Changing a nanobody against a Mycolicibacterium DUF3060 domain-containing protein

Target sequence: MAAAGVIALPLALTVGMPGAAAKNGDTHVTGQGIEQTLDCNNSTLFVNGTDIHVNALGTCWAVTVQGSSNVVVADNVINDITVYGYDQTVFYKNGDPLLVDRGRELQMTNQIARVPA

Starting nanobody, numbered sequentially rather than by an antibody scheme: DVQLQESGGGLVQAGGSLRLSCAASGSIDRFPVIGWWRQAPGKEREFVARILINGGTYLADSVKGRFTISIDSAENTLALQMNRLKPEDTAVYYCFAILDSSYWGQGTQVTVSS

Predicted starting complex, target first:
């Protein structure tokens, strides 16, 4: 009786697959010297590398930046902005996310700031 | 409707200098990020330098100590002063800005002869 709604019983698909939140999932930009404009589409944006510049349009659920000298300019961030490493910059235009700078206590120079829309 | 227009490129001997300028429609001070990228033949585009809306500047390691980036608010331009140029600096240089979108100029050719 595959009734009903049970779609998902081969939920085994959960392993390595999009869970409910994964529809909005994760967006990754990884590398060196990349410029990219993207629609966050309610995903979590992960930026990993050096000299990456991301223009994140739409709404990001969250933004996480690792490495050095990366810049993210986000339209709207909902949950949190978390930065690791040094010389990282995350600007956001809208939202009220929790701001977490993991480099601050290690004397690293990062900045997370609201900027005009 | 941001428009960016570079000028100042040209041919120069190794060891020489050039100053690039980028004119922007509207106030140059409004951009969260404004700066320069370059692309040499057969290579991917390479970051050169940027200024952030809060005034912070950053130059790529390959040009530190030789290039300087600045904004001239009176002329409403972004500038890149390039000193001690090397053949490796030969590229098309693009003005770049982030606002409601990412914007690029058309580029200006810099050629450094040995």
């Amino acid at each position: 009786m595959a009734a009903a709604g049970v779609i998902a019983l081969p939920l085994a698909l959960t392993v390595g697959m999009p869970g409910a939140a994964a529809k909005n999932g994760d967006t990754h930009v990884t590398g060196q010297g990349i410029e990219q404009t993207l629609d966050c589409n309610n995903s979590t944006l992960f930026v990993n590398g050096t000299d990456i510049h991301v223009n994140a349009l739409g709404t990001c659920w969250a933004v996480t930046v690792q490495g050095s000298s990366n810049v993210v300019v986000a339209d709207n961030v909902i949950n949190d902005i978390t930065v690791y490493g040094y010389d990282q910059t995350v600007f956001y235009k809208n939202g009220d996310p929790l701001l977490v700078d993991r480099g601050r206590e290690l004397q690293m120079t990062n900045q997370i700031a609201r900027v005009p829309a | 409707d941001v428009q960016l227009q570079e000028s100042g490129g040209g041919l120069v001997q190794a060891g020489g200098s050039l100053r690039l300028s980028c004119a922007a429609s509207g106030s140059i001070d409004r951009f969260p990020v404004i700066g320069w990228w370059r692309q040499a033949p057969g290579k991917e585009r390479e970051f050169v330098a940027r200024i952030l809306i809060n005034g912070g500047t950053y130059l790529a390691d390959s040009v530190k100590g030789r290039f300087t980036i600045s904004i001239d608010s009176a002329e409403n331009t972004l500038a890149l002063q390039m000193n001690r140029l090397k053949p490796e600096d030969t590229a098309v240089y693009y003005c770049f800005a982030i606002l409601d979108s990412s914007y690029w100029g058309q580029g200006t050719q810099v050629t450094v002869s040995s």

Every structure and binding effect described here is predicted by computation, not measured.

1. What happens when the starting binder takes Y58F in CDR2 and S101N in CDR3? Prediction: The pair is tolerated, and the starting design remains the current lead. Y58 hydrogen bonds to target D51 and S69. Phenylalanine lacks the hydroxyl for those bonds but rests against target S69 and D87. Position 101 only grazes the target with either side chain, which suggests that neither original residue is essential.

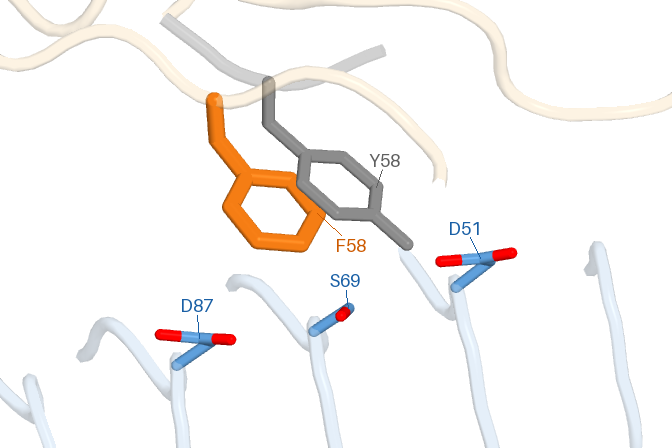
Y58F beside target D51, S69 and D87, with the old side chain gray, the new one orange and target residues blue. Only one of the repeated predictions is pictured each time, with dashes for its possible hydrogen bonds; the discussion ignores those that don't recur across predictions.

2. How does the binder fare with N54Y in CDR2 and I98R in CDR3? Prediction: The pair is strongly disfavored by the calculation and is dropped. In the current lead, N54 hydrogen bonds to target Q111, and I98 lies against target N55 and V73. The variant has no reliable placement on the target. A bulky ring at 54 or a charge in the partly nonpolar site at 98 could be responsible, but this step cannot separate them.

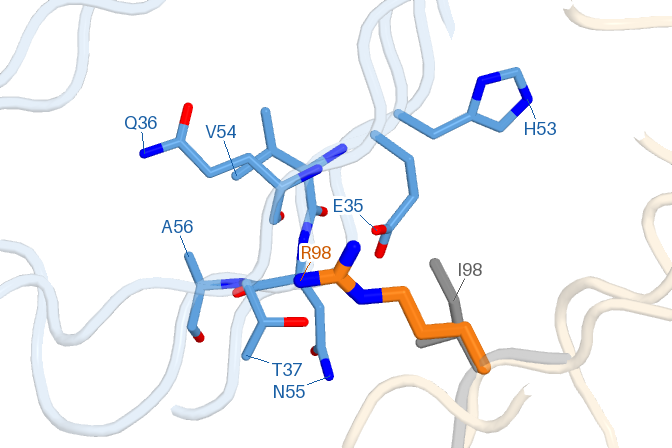
I98R, overlaid on the earlier design's pose, with target E35, T37, H53, V54 and N55.

3. What follows from Y58R in CDR2 together with L99A in CDR3? Prediction: Predicted binding is greatly improved, and this design becomes the current lead. R58 replaces tyrosine's hydrogen bonds with a salt bridge to target D51, while staying against target S69. A99 keeps the hydrogen bond to target K93, which comes from the backbone and needs no leucine. Elsewhere, binder S102 settles against target T37, and binder R50 loses its hold on target S69 and V71 and its hydrogen bond to target H53. The new charge pairing is a plausible source of the gain, though neither change is tested alone.

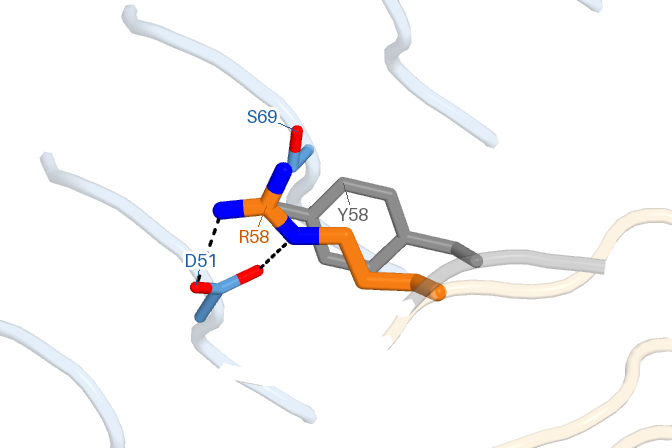
Y58R with target D51 and S69.

4. What is the effect of P32Y in CDR1? Prediction: The change is predicted to be advantageous and is carried forward. Proline touches target V73 and F91. Tyrosine gives up F91 but keeps V73, reaches target K93 and V115, and hydrogen bonds to the backbone of target P116. A long aromatic side chain with a polar tip seems to suit this spot, covering nonpolar surface while reaching toward the end of the target chain.

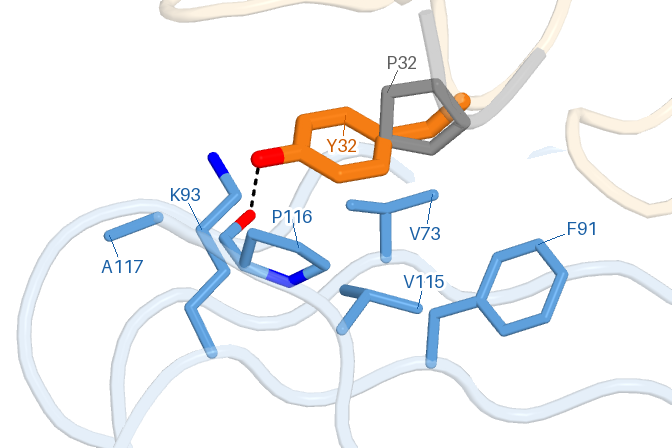
P32Y with target V73, F91, K93, V115 and P116.

5. How do Y32I in CDR1 and R58Q in CDR2 compare with the current lead? Prediction: They are predicted to be very damaging, and neither is kept. No dependable binding pose emerges. Isoleucine cannot make tyrosine's hydrogen bond to target P116, and neutral glutamine cannot form a salt bridge with target D51. Either loss, or both, may account for the result.

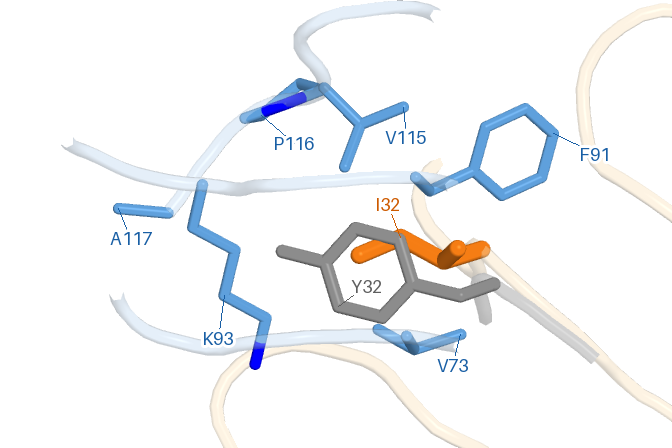
Y32I with target V73, K93, V115 and P116.

6. What comes of R50Y in CDR2 combined with S102G in CDR3? Prediction: Predicted binding is sharply reduced, so the current lead stands. R50 lies against target H53, and S102 hydrogen bonds to target T37 and N55. The variant's position is too uncertain to read contacts from. Glycine removes the hydroxyl at 102, and a rigid ring at 50 may fit poorly, but their shares of the loss are unresolved.

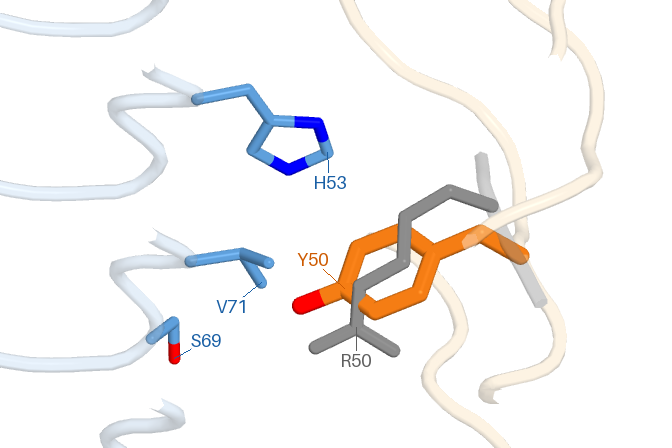
R50Y with target H53, S69 and V71.

7. How does V33F in CDR1 affect the binder? Prediction: The variant is predicted to bind much more weakly and is set aside. Valine sits at the edge of contact with target H53, V71 and V73, whereas phenylalanine presses against them. The added contact does not explain the loss. One possibility is that the ring crowds a space better suited to a small residue.

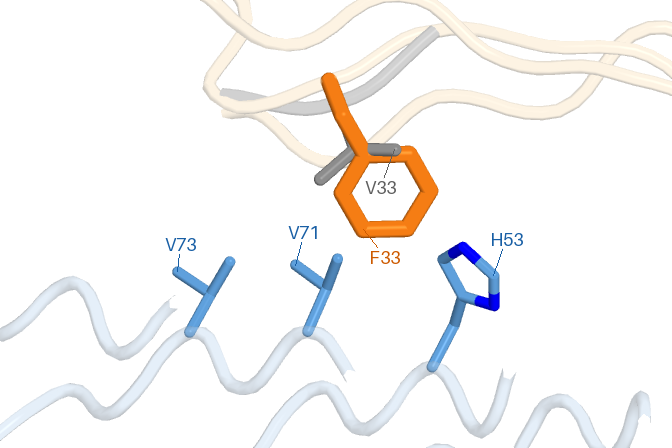
V33F with target H53, V71 and V73.

8. What does F96Y in CDR3 do? Prediction: Predicted binding is essentially unchanged, and F96 stays. Both rings lie against target E35, and tyrosine also touches target H53. The extra hydroxyl gains no hydrogen bond to the target, so the shared ring probably does the useful work.

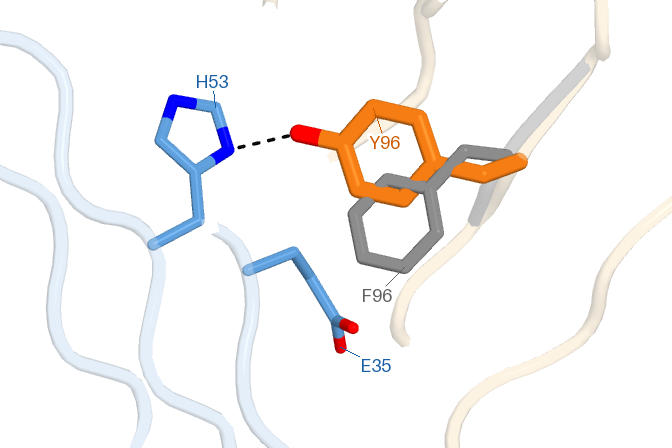
F96Y with target E35 and H53.

9. What is the outcome of R50S in CDR2? Prediction: The change is tolerated but not adopted. Serine hydrogen bonds to target H53, where arginine leans against it. Binder R58 also shifts, leaving target D51 and S69 for a salt bridge with target D87 and a hydrogen bond to target T89. Position 50 apparently needs no positive charge, and R58 seems able to use either nearby aspartate.

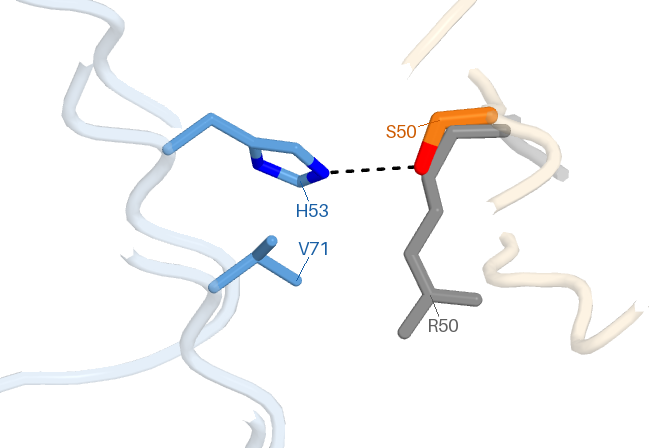
R50S with target H53 and V71.

10. How does the binder respond to Y32E in CDR1? Prediction: The calculation strongly disfavors it, and Y32 is retained. Glutamate touches target V73, F91 and V115 but loses the contact with target K93 and the hydrogen bond to target P116. Placing a carboxylate among nonpolar side chains is probably costly, because it sheds water without gaining a charged partner.

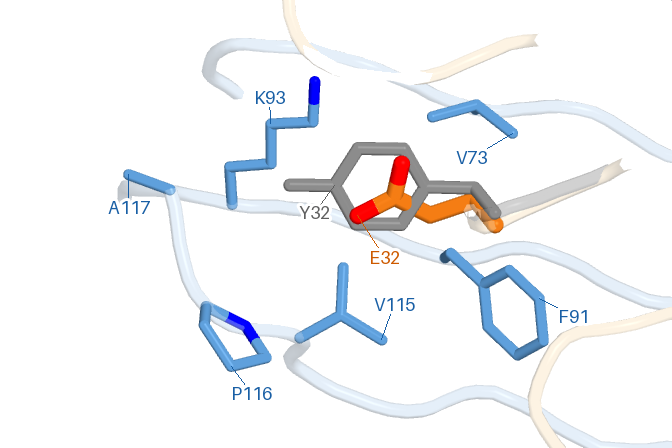
Y32E with target V73, F91, K93, V115 and P116.

11. What results from D100Y in CDR3? Prediction: Predicted binding stays about level, and the current lead is kept. Aspartate only brushes target L57 and K93, and tyrosine only brushes K93. Binder R50 regains a hydrogen bond to target H53, with no evident benefit. That such different side chains fare alike suggests position 100 is peripheral.

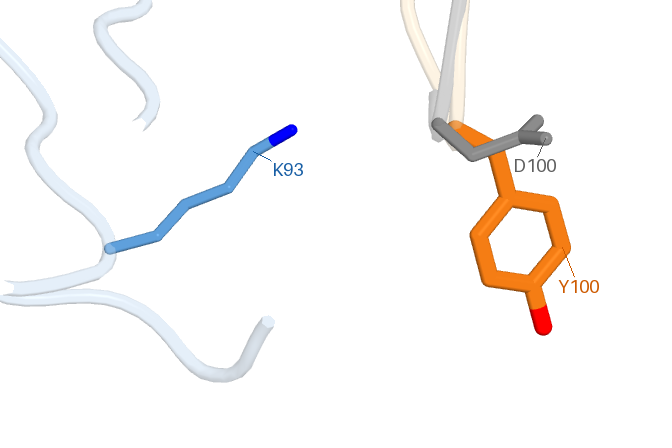
D100Y with target K93.

12. What happens with R58K in CDR2 and S102T in CDR3? Prediction: Together they are predicted to be tolerated, though neither is carried forward. Lysine preserves the salt bridge to target D51 and the contact with target S69. Threonine preserves the hydrogen bonds to target T37 and N55. Each keeps the chemistry that appears to count, a positive charge at 58 and a hydroxyl at 102.

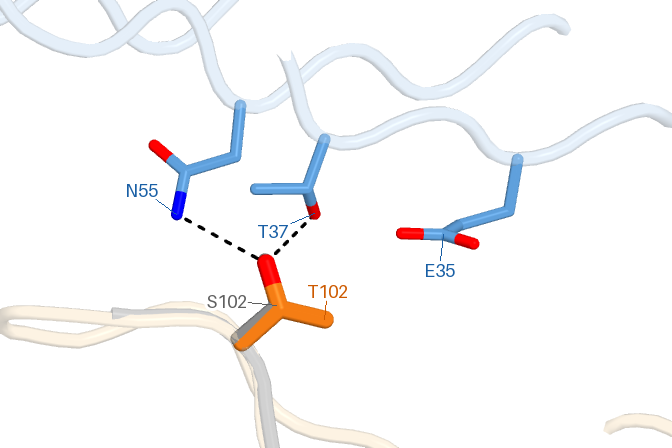
S102T with target E35, T37 and N55.

13. How does R58K in CDR2 fare when paired with I98V in CDR3? Prediction: The calculation shows no clear preference, so the current lead remains. K58 again pairs with target D51. Valine, one carbon smaller than isoleucine, still meets target N55 and V73, which suggests that the lost carbon contributes little.

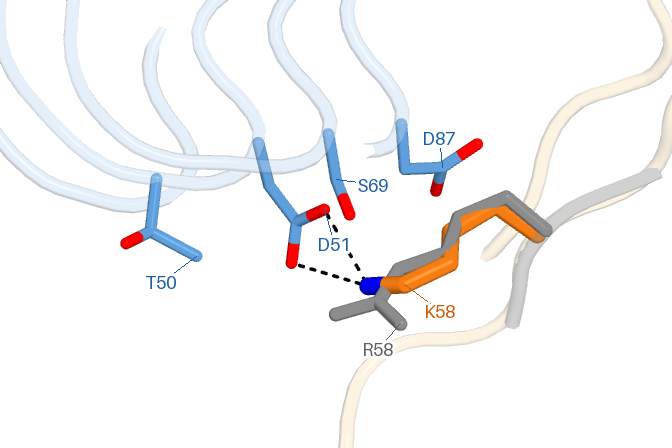
R58K with target T50, D51, S69 and D87.

14. What is the effect of S101G in CDR3? Prediction: Predicted binding is nearly unchanged, and serine stays. Both residues make only glancing contact with target N55, so removing the side chain seems to sacrifice little.

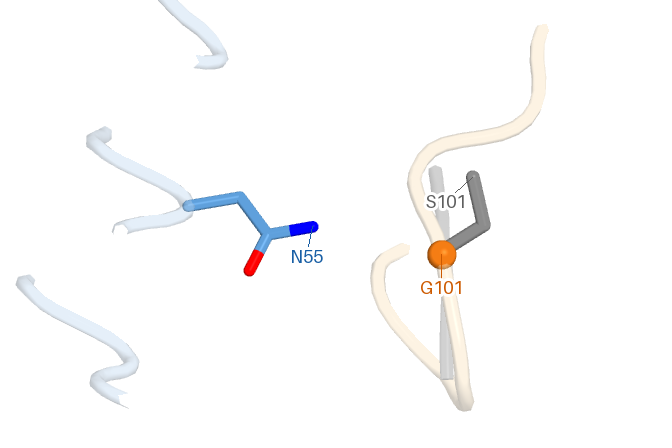
S101G with target N55.

15. What does S101L in CDR3 bring? Prediction: It is tolerated, without displacing the current lead. Leucine trades serine's faint contact with target N55 for a nonpolar contact with target L57. The contacts do not show why this yields no gain, although the site may be too exposed for it to matter.

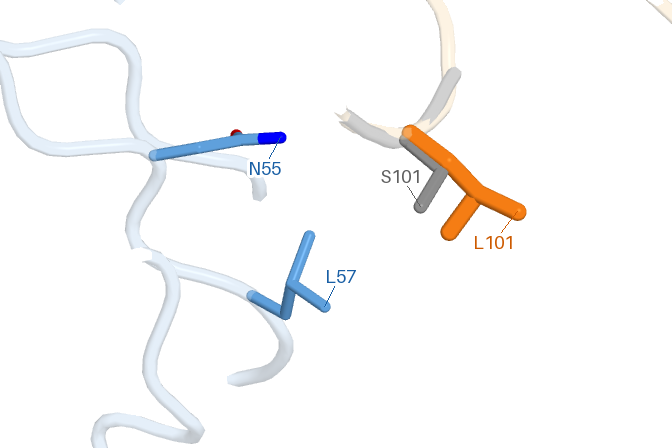
S101L with target N55 and L57.

16. How does S102G in CDR3 fare alone? Prediction: The variant is predicted to bind more weakly and is discarded. Glycine loses the hydrogen bonds to target T37 and N55 and hardly reaches either residue. A hydrogen bond from binder R50 to target H53 appears but does not compensate. Since threonine is accepted at 102, the hydroxyl is the likely asset. The loss is smaller than in step 6, suggesting that R50Y adds harm there.

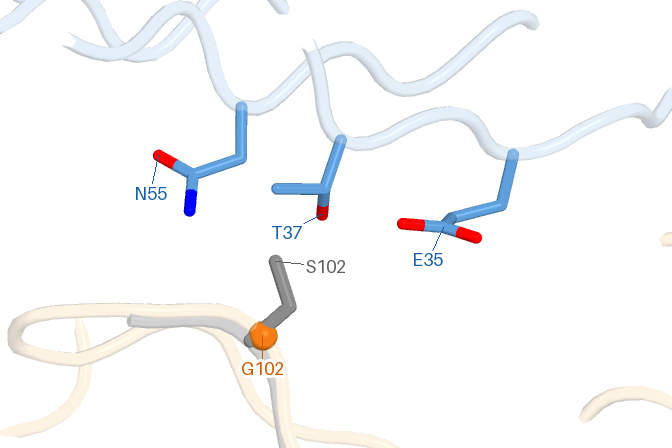
S102G with target E35, T37 and N55.

17. What follows from I98M in CDR3? Prediction: The change is favored by the calculation, and this design becomes the current lead. Methionine keeps isoleucine's contacts with target N55 and V73 and extends to target H53 and V54. Binder R50 gains a hydrogen bond to target H53, and the backbone of binder S101 gains one to target N55. A longer, flexible, uncharged side chain probably fits along this target strand better than branched isoleucine or valine.

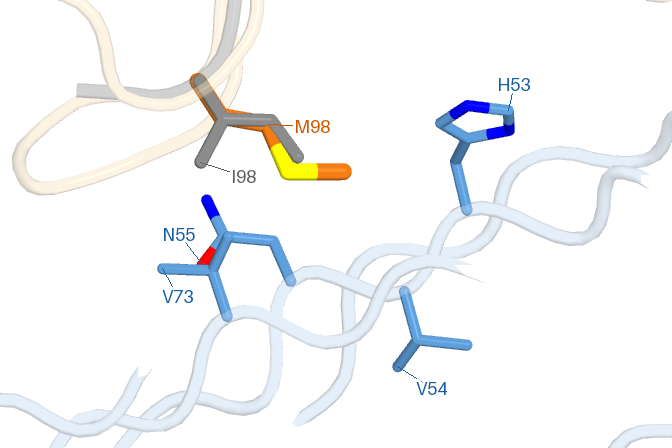
I98M with target H53, V54, N55 and V73.

18. With M98 in place, what does S101G in CDR3 do? Prediction: Predicted binding is about the same, and S101 is retained. The hydrogen bond to target N55 comes from the binder's backbone, so glycine makes it just as serine does.

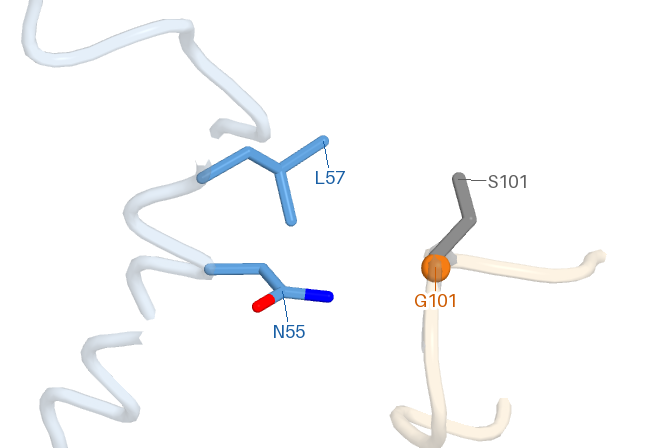
S101G with target N55 and L57.

The best design overall comes from step 17. It carries P32Y, Y58R, I98M and L99A, and is predicted to bind much more tightly than the start, with a confidently modelled interface.

Final nanobody: DVQLQESGGGLVQAGGSLRLSCAASGSIDRFYVIGWWRQAPGKEREFVARILINGGTRLADSVKGRFTISIDSAENTLALQMNRLKPEDTAVYYCFAMADSSYWGQGTQVTVSS

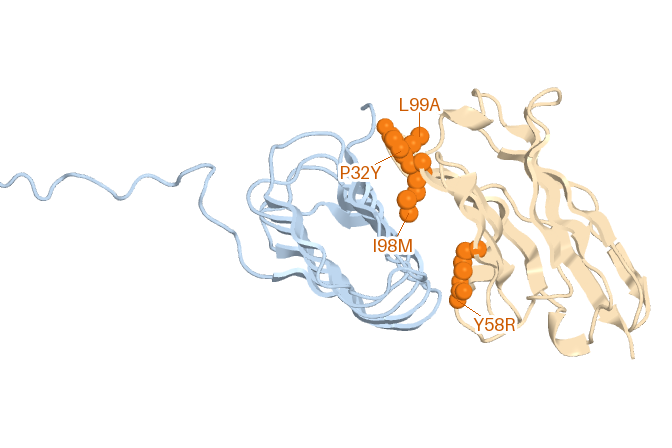
The whole final complex, with the target pale blue, the binder pale orange and the side chains that differ from the start as orange spheres.

For this target, the predictions favor tyrosine at binder position 32, spanning target V73, K93 and V115 and bonding to the P116 backbone. They favor arginine or lysine at 58 near target D51, methionine at 98 along target H53 to N55, and serine or threonine at 102 beside target T37 and N55. Phenylalanine or tyrosine serves at 96, against target E35. Positions 99 and 101 bond through the backbone, and 100 and 101 accept varied side chains.

The modelled interface also rests on binder residues never changed alone. Framework W37, F47 and W104 cover the patch formed by target G33, E35, D51 and H53. In CDR2, L52 and I53 supply nonpolar contact around target F91, and N54 bonds to target Q111.

The predictions argue against glutamate at binder position 32, phenylalanine at 33 and glycine at 102. The pairs N54Y with I98R, Y32I with R58Q, and R50Y with S102G are also disfavored, although the first two cannot be traced to a single change.